Researcher: How does a nanobody hold a small patch of helices and a loop where charged lysines, hydrophobic side chains and exposed backbone lie side by side? The target is a resolvase HTH domain-containing protein from Lachnospiraceae.

Target sequence: MVRRNAIYKNISQAIDEMMEDSKTEGIEKGKLEVLSNLLKKGTISIQDAADCMAVSVAEFKKLVNKYPI

Starting nanobody: EVQLVESGGGLVQPGGSLRLSCAASGFDDDDFRIGWFRQAPGQEREFVAAILWALGLEDYSDSAEGRFTISRDNAKNTVYLQMNSLKPEDTGVYFCARSDIHSAVSEWDVWGQGTQVTVSS

Predicted complex (target, then binder):
């Protein structure tokens, strides 16, 4: 009984963590798309885009290349 | 130091195609846009298309979208504007320009001398 409950609790916790990771990734992809659209139109600087993502400019460029828009 | 040279303009019949080239030199980094603008006599200079050099992100005016394609060739430091389905309204002098993406203001600080495009029967 107790071991069975601990197993279900661990599985439930893992599912919750997976769902939160997917939600976080979706939000970050949405931010990247918006920032890329503003950047290409010249509305923001590349440093502004990187700052909004809390990453360096080099990391921002890697993200754009990883998730083509 | 930074220089842009356009080429590829000419006379073409309506419905025809041209490819413009913008050869770029003297850049210290990859953090810039190259854009195409056009100007008919007595009119203001009008945005056509732009590409972010390092990122490859493209932007088009409403009149260009679907007919024109901007691209780059890193090996030649050259940006191309492929213009298809040309109309007499596309007639004008075409300029390429460069904008630094380190500033939030969309200022085009280097300009080429222009290449004439004439679309006429």
């Amino acid at each position: 009984m107790v071991r069975r409950n601990a197993i279900y609790k661990n599985i439930s916790q893992a599912i919750d963590e997976m769902m939160e990771d997917s939600k976080t990734e979706g939000i970050e992809k949405g931010k990247l798309e918006v920032l890329s659209n503003l950047l290409k139109k010249g509305t923001i600087s590349i440093q502004d885009a990187a700052d909004c993502m809390a990453v360096s400019v080099a990391e921002f460029k890697k993200l754009v290349n990883k998730y083509p828009i | 130091e930074v220089q842009l040279v356009e080429s590829g303009g000419g006379l073409v019949q309506p419905g025809g195609s041209l490819r413009l080239s913008c050869a770029a030199s003297g850049f210290d980094d990859d953090d810039f846009r190259i854009g195409w603008f056009r100007q008919a006599p007595g009119q203001e200079r009008e945005f056509v298309a732009a590409i972010l050099w390092a990122l490859g992100l493209e932007d088009y005016s409403d009149s260009a979208e679907g007919r024109f394609t901007i691209s780059r060739d890193n090996a030649k430091n050259t940006v191309y504007l492929q213009m298809n389905s040309l109309k007499p309204e596309d007639t004008g002098v075409y300029f390429c320009a460069r904008s630094d993406i380190h500033s939030a203001v969309s200022e085009w600080d280097v300009w080429g001398q222009g290449t004439q495009v004439t679309v006429s029967s």

Modeller: All structures here are computed, and each change in binding reflects how a predictive model rates the interface, not a measurement. Numbering is sequential along each chain, with no antibody scheme. Each design is built on and compared with the incumbent, the best so far.

Researcher: What does D31Q+R33H do in CDR1?

Modeller: It is predicted to impair binding greatly. In the starting nanobody, Asp31 forms a salt bridge with target Lys61, and Arg33 hydrogen-bonds to the backbone of target Lys40. The variant has no reliable placement. Glutamine lacks the charge and histidine the reach, so either could be responsible.

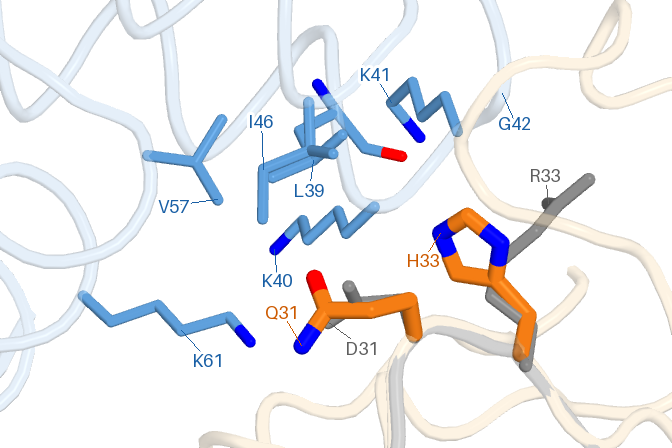
D31Q+R33H is laid onto the earlier pose near target Lys40 and Lys61, with old side chains gray, new ones orange and target residues blue. Throughout, dashed lines are the polar contacts of just the one model drawn; some don't hold up in repeat predictions, and the text doesn't count them.

Researcher: And L52V+S103T, in CDR2 and CDR3?

Modeller: This is a better predicted binder and becomes the incumbent. Binder Leu52 rests against target Leu39 and Lys40, whereas the smaller valine keeps only Lys40. Threonine at 103, like serine, just grazes target Ile44 and Ser45. These contacts don't explain the gain, and neither mutation can take the credit alone.

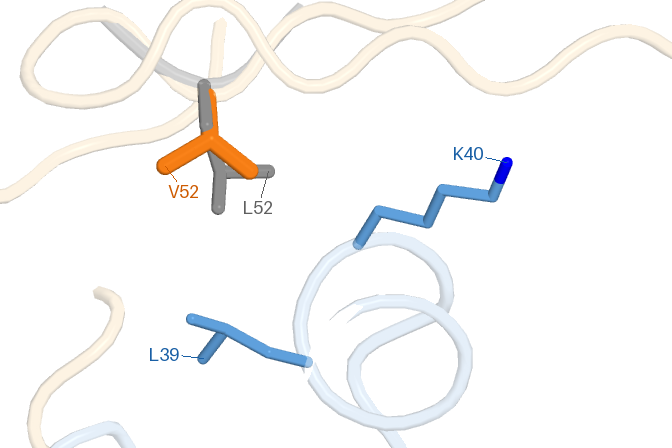
L52V is shown beside target Leu39 and Lys40.

Researcher: What about E58P+D59A in CDR2?

Modeller: That gives a far poorer predicted binder. The backbone of binder Glu58 hydrogen-bonds to target Lys40, while binder Asp59 lies against that lysine and pairs with target Lys41. Proline constrains the backbone and alanine removes the charge. Either may matter, but the variant's pose is too uncertain to read.

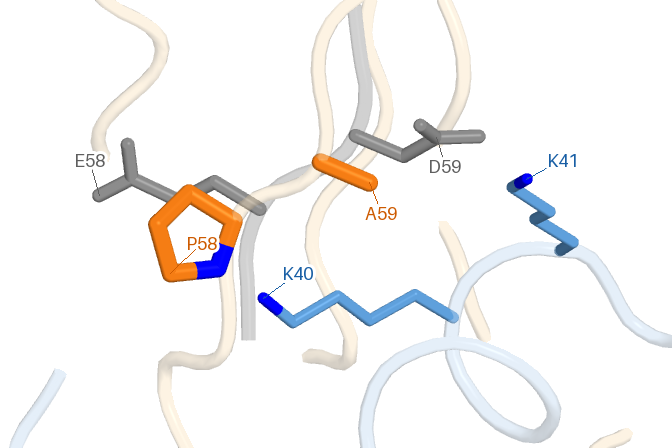
E58P+D59A is shown with target Lys40 and Lys41.

Researcher: How does A104R fare in CDR3?

Modeller: Predicted binding is about unchanged, so alanine stays. Binder Ala104 only skims the target's Gly42 to Ser45 loop and Asp48. Arginine leans on Asp48 and forms a salt bridge with it. Perhaps the cost of ordering and desolvating a long side chain cancels the attraction.

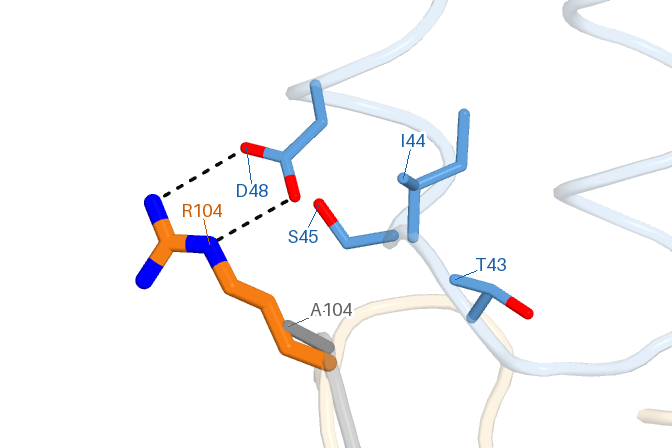
A104R appears near target Thr43, Ile44, Ser45 and Asp48.

Researcher: And A54D in CDR2?

Modeller: It is predicted to improve binding and is carried forward. Binder Ala54 has no consistent partner, but aspartate forms a salt bridge with target Lys61, which also pairs with binder Asp31. A second carboxylate plausibly suits that positive charge. Binder Arg33 also gains contact with target Lys40, and binder Ile101 with target Leu39.

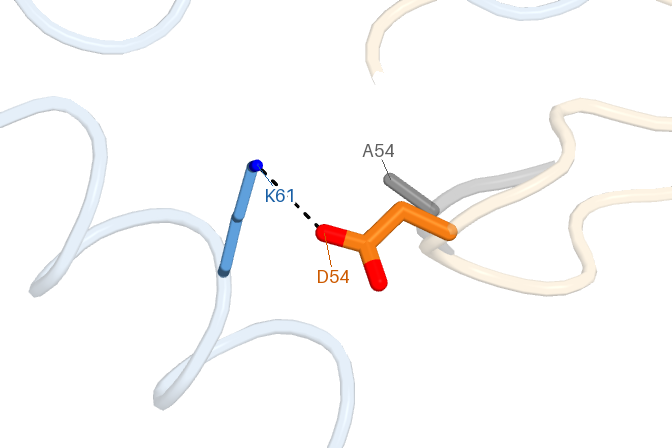
A54D is shown by target Lys61, with the old binder laid onto the new pose.

Researcher: What happens with D59W?

Modeller: The design is a poorer predicted binder. Tryptophan lies against target Lys40 and Lys41, as aspartate does, but the salt bridge to Lys41 is gone. Binder Arg33 gains a hydrogen bond to the backbone of target Leu39, binder Ala104 meets target Ile44, and binder Ile101 leaves Leu39. Bulk seems not to replace charge here.

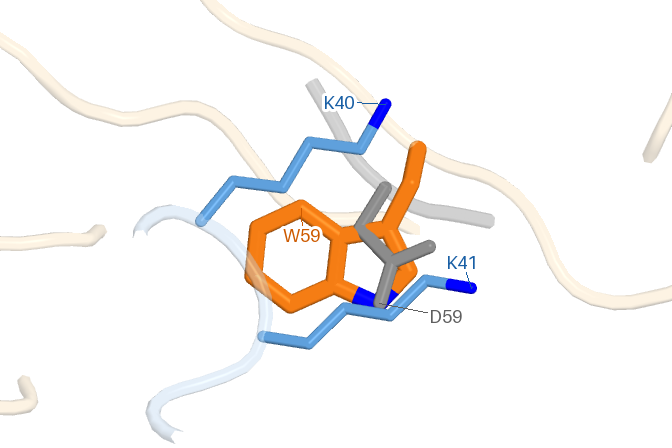
D59W is drawn with target Lys40 and Lys41.

Researcher: What of L55W+S106Q, in CDR2 and CDR3?

Modeller: The pair is predicted to impair binding severely. Binder Leu55 nestles against Lys61 and Val64 on a target helix, and binder Ser106 sits against target Gly42, sharing a backbone hydrogen bond. No dependable pose emerges for the variant. Tryptophan may be too large, though its effect can't be separated from glutamine's.

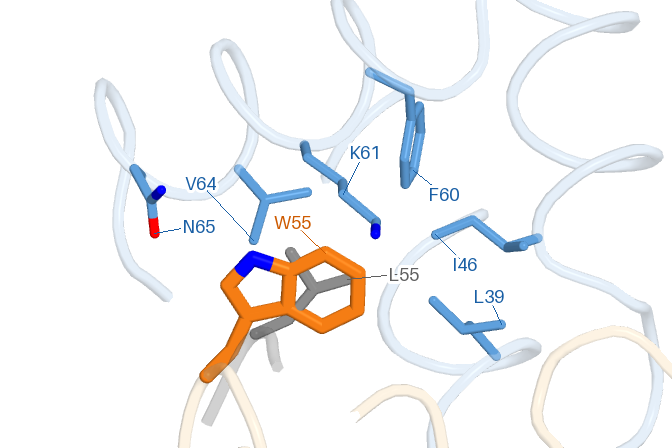
L55W is shown among target residues including Phe60, Lys61 and Val64.

Researcher: And I101R in CDR3?

Modeller: It makes a much poorer predicted binder. Binder Ile101 contacts target Leu39 and Ile46 and bonds backbone to backbone with Ile46. Arginine merely brushes target Ser45, and the pose shifts. Binder Asp31 loses its salt bridge, and binder Arg33 and Leu57 stop packing against target Lys40. This hydrophobic spot probably anchors the pose and accepts a charge badly.

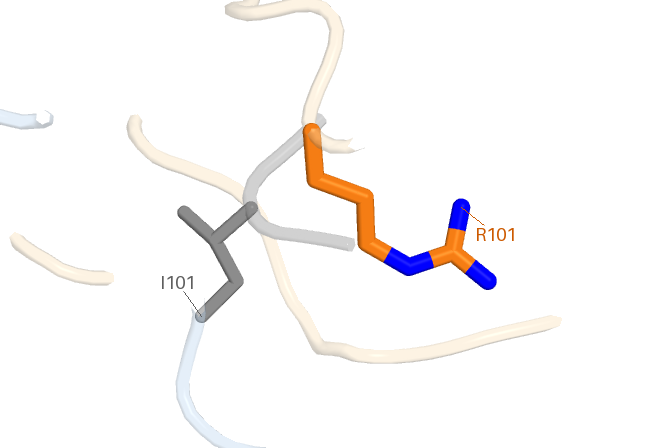
I101R is shown with the old binder laid onto the new pose and no target residue near enough to draw.

Researcher: What does D59K do?

Modeller: It is predicted to impair binding sharply. The aspartate that pairs with target Lys41 becomes a positive residue, and the nanobody can no longer be placed with confidence. Repulsion from target Lys40 and Lys41 is a likely reason.

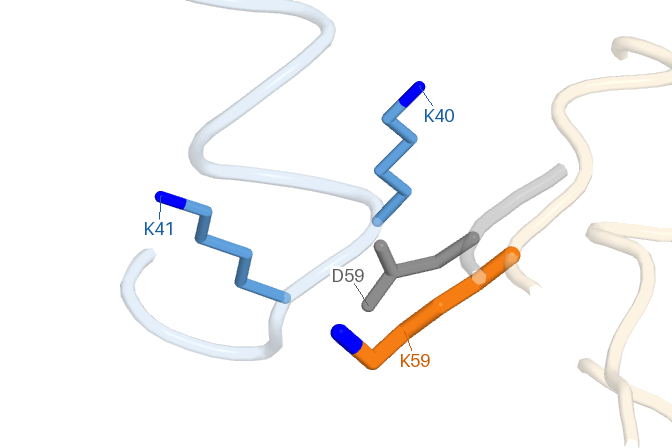
D59K appears beside target Lys40 and Lys41.

Researcher: How about D31G+E58R?

Modeller: This is a far poorer predicted binder. Glycine gives up the salt bridge to target Lys61, while binder Arg58 keeps the backbone hydrogen bond to target Lys40. Binder His102 gains contact with target Ile46, and binder Ile101 loses target Leu39. Removing two acids near a lysine-rich surface may be the trouble, but their shares are unknown.

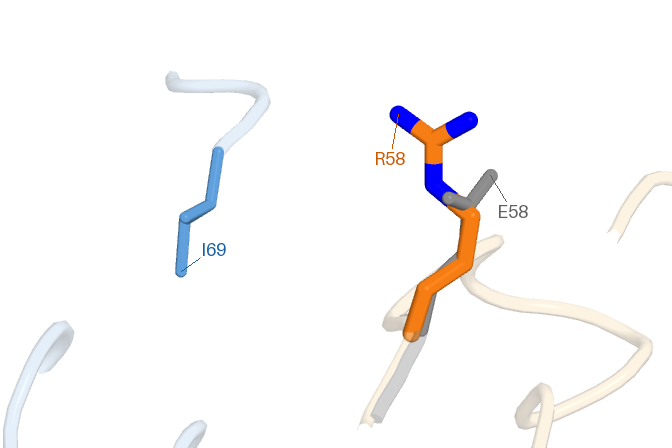
E58R is drawn with target Ile69.

Researcher: And T103R+A104P in CDR3?

Modeller: Predicted binding stays about level, and the incumbent stands. Before and after, binder position 103 only grazes target Ile44 and Ser45, and position 104 skims the same loop and target Asp48. Such light contact may explain the tolerance.

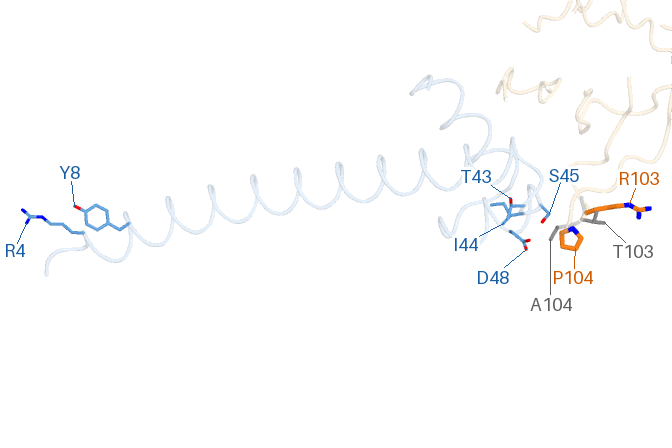
T103R+A104P is shown near target residues including Ile44, Ser45 and Asp48.

Researcher: What comes of L57Q in CDR2?

Modeller: It is predicted to impair binding greatly. Binder Leu57 spans two target helices, touching Ser36 and Lys40 on one and Val64 on the other. Glutamine keeps the first two but loses Val64. A polar amide probably suits that valine less well than leucine's branched hydrocarbon does.

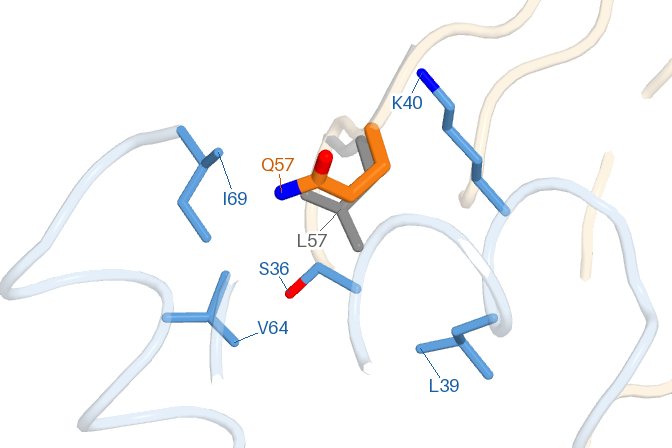
L57Q is shown with target Ser36, Leu39, Lys40, Val64 and Ile69.

Researcher: And D59Q?

Modeller: The result is a poorer predicted binder. Glutamine still touches target Lys40 and Lys41 but makes no salt bridge. Binder Ala104 gains target Ile44, while binder Leu57 loses target Val64. With neutral tryptophan and glutamine both unfavorable and lysine much more so, position 59 appears to need negative charge.

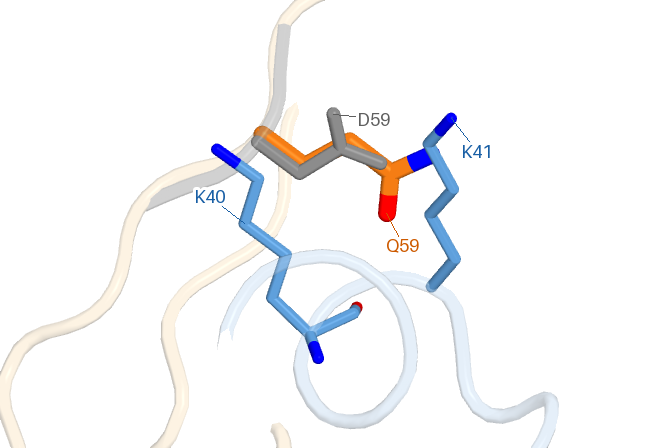
D59Q is drawn beside target Lys40 and Lys41.

Researcher: What does V105G do in CDR3?

Modeller: It is predicted to improve binding and joins the incumbent. Binder Val105 hardly reaches target Gly42, whereas glycine forms a hydrogen bond with it, backbone to backbone. Binder Ala104 also settles against target Ile44. Glycine's flexibility may let the two loops fit more closely.

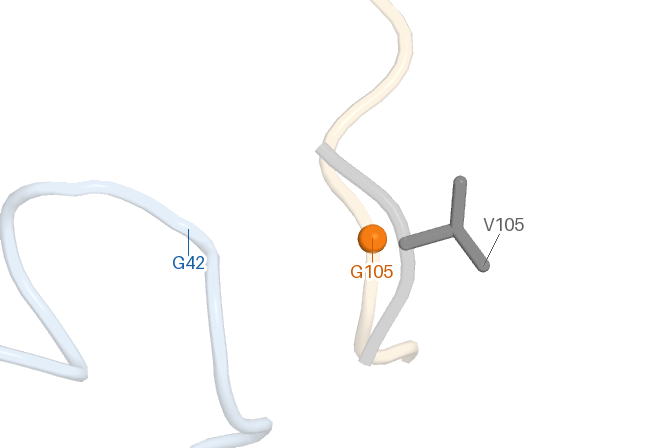
V105G is shown next to target Gly42.

Researcher: How does R33S+E58Y fare?

Modeller: It is a much poorer predicted binder. Binder Arg33 lies along target Lys40 and hydrogen-bonds to its backbone, and serine does neither. Binder Tyr58 keeps its backbone bond to Lys40, but binder Leu57 loses that lysine and binder Ile101 loses target Leu39. The contacts point toward the missing arginine, although no design isolates it.

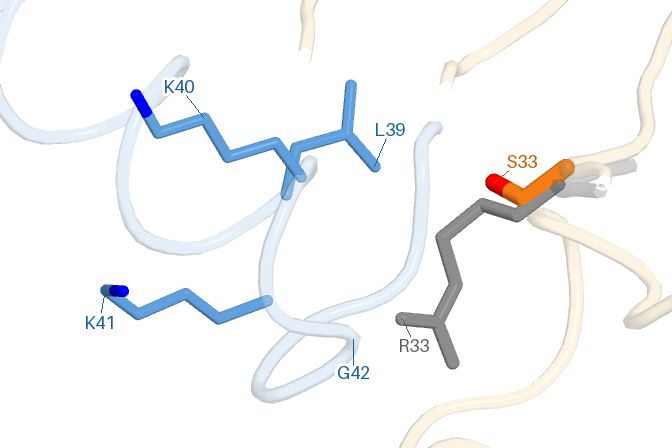
R33S appears with target Leu39, Lys40, Lys41 and Gly42.

Researcher: And S106P in CDR3?

Modeller: Predicted binding is essentially the same, so serine stays. Both residues rest against target Gly42. Binder Arg33 moves its hydrogen bond from the backbone of target Lys40 to that of Leu39 and stops packing against Lys40, while binder Ile101 loses Leu39. These shifts seem to have little net effect.

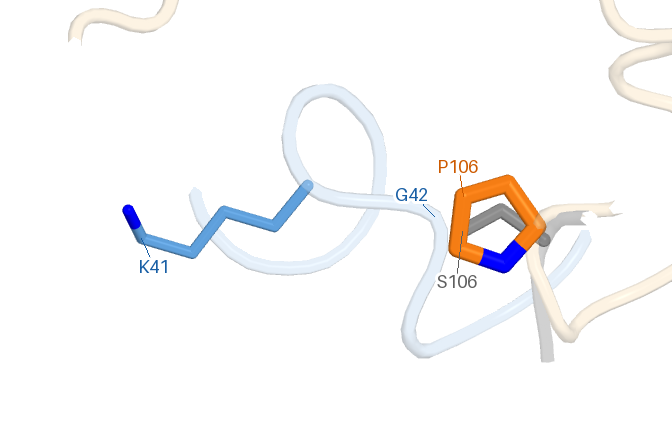
S106P is shown near target Lys41 and Gly42.

Researcher: Which design ranks highest overall?

Modeller: The one carrying L52V+A54D+S103T+V105G. It is a far better predicted binder than the start, with moderate confidence in its modelled interface.

Its sequence: EVQLVESGGGLVQPGGSLRLSCAASGFDDDDFRIGWFRQAPGQEREFVAAIVWDLGLEDYSDSAEGRFTISRDNAKNTVYLQMNSLKPEDTGVYFCARSDIHTAGSEWDVWGQGTQVTVSS

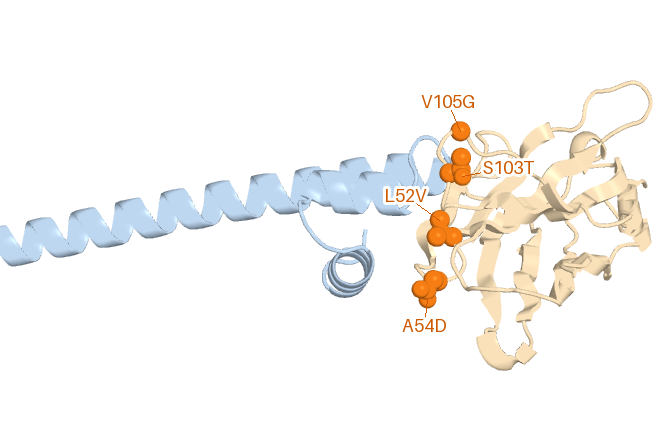
The whole final complex has the target in pale blue and the binder in pale orange, with side chains that differ from the start as orange spheres.

Researcher: What does this target want from a binder?

Modeller: The predictions favor acids facing its lysines, with binder Asp31 and Asp54 at target Lys61 and binder Asp59 at target Lys41. They favor aliphatic side chains on its hydrophobic surface, with binder Ile101 on target Leu39 and Ile46 and binder Leu55 and Leu57 around target Val64. They also favor hydrogen bonds to its backbone, from binder Arg33 to target Lys40, binder Ile101 to target Ile46, and a flexible binder Gly105 to target Gly42. The case for binder Asp31, Arg33 and Leu55 is less certain, since it rests on paired mutations.

Binder positions 103, 104 and 106 tolerate some change, and an extra salt bridge to target Asp48 brings no predicted gain. The predictions argue against neutralizing or reversing the charge at binder position 59, putting a polar side chain at 57, or placing a positive charge at 101.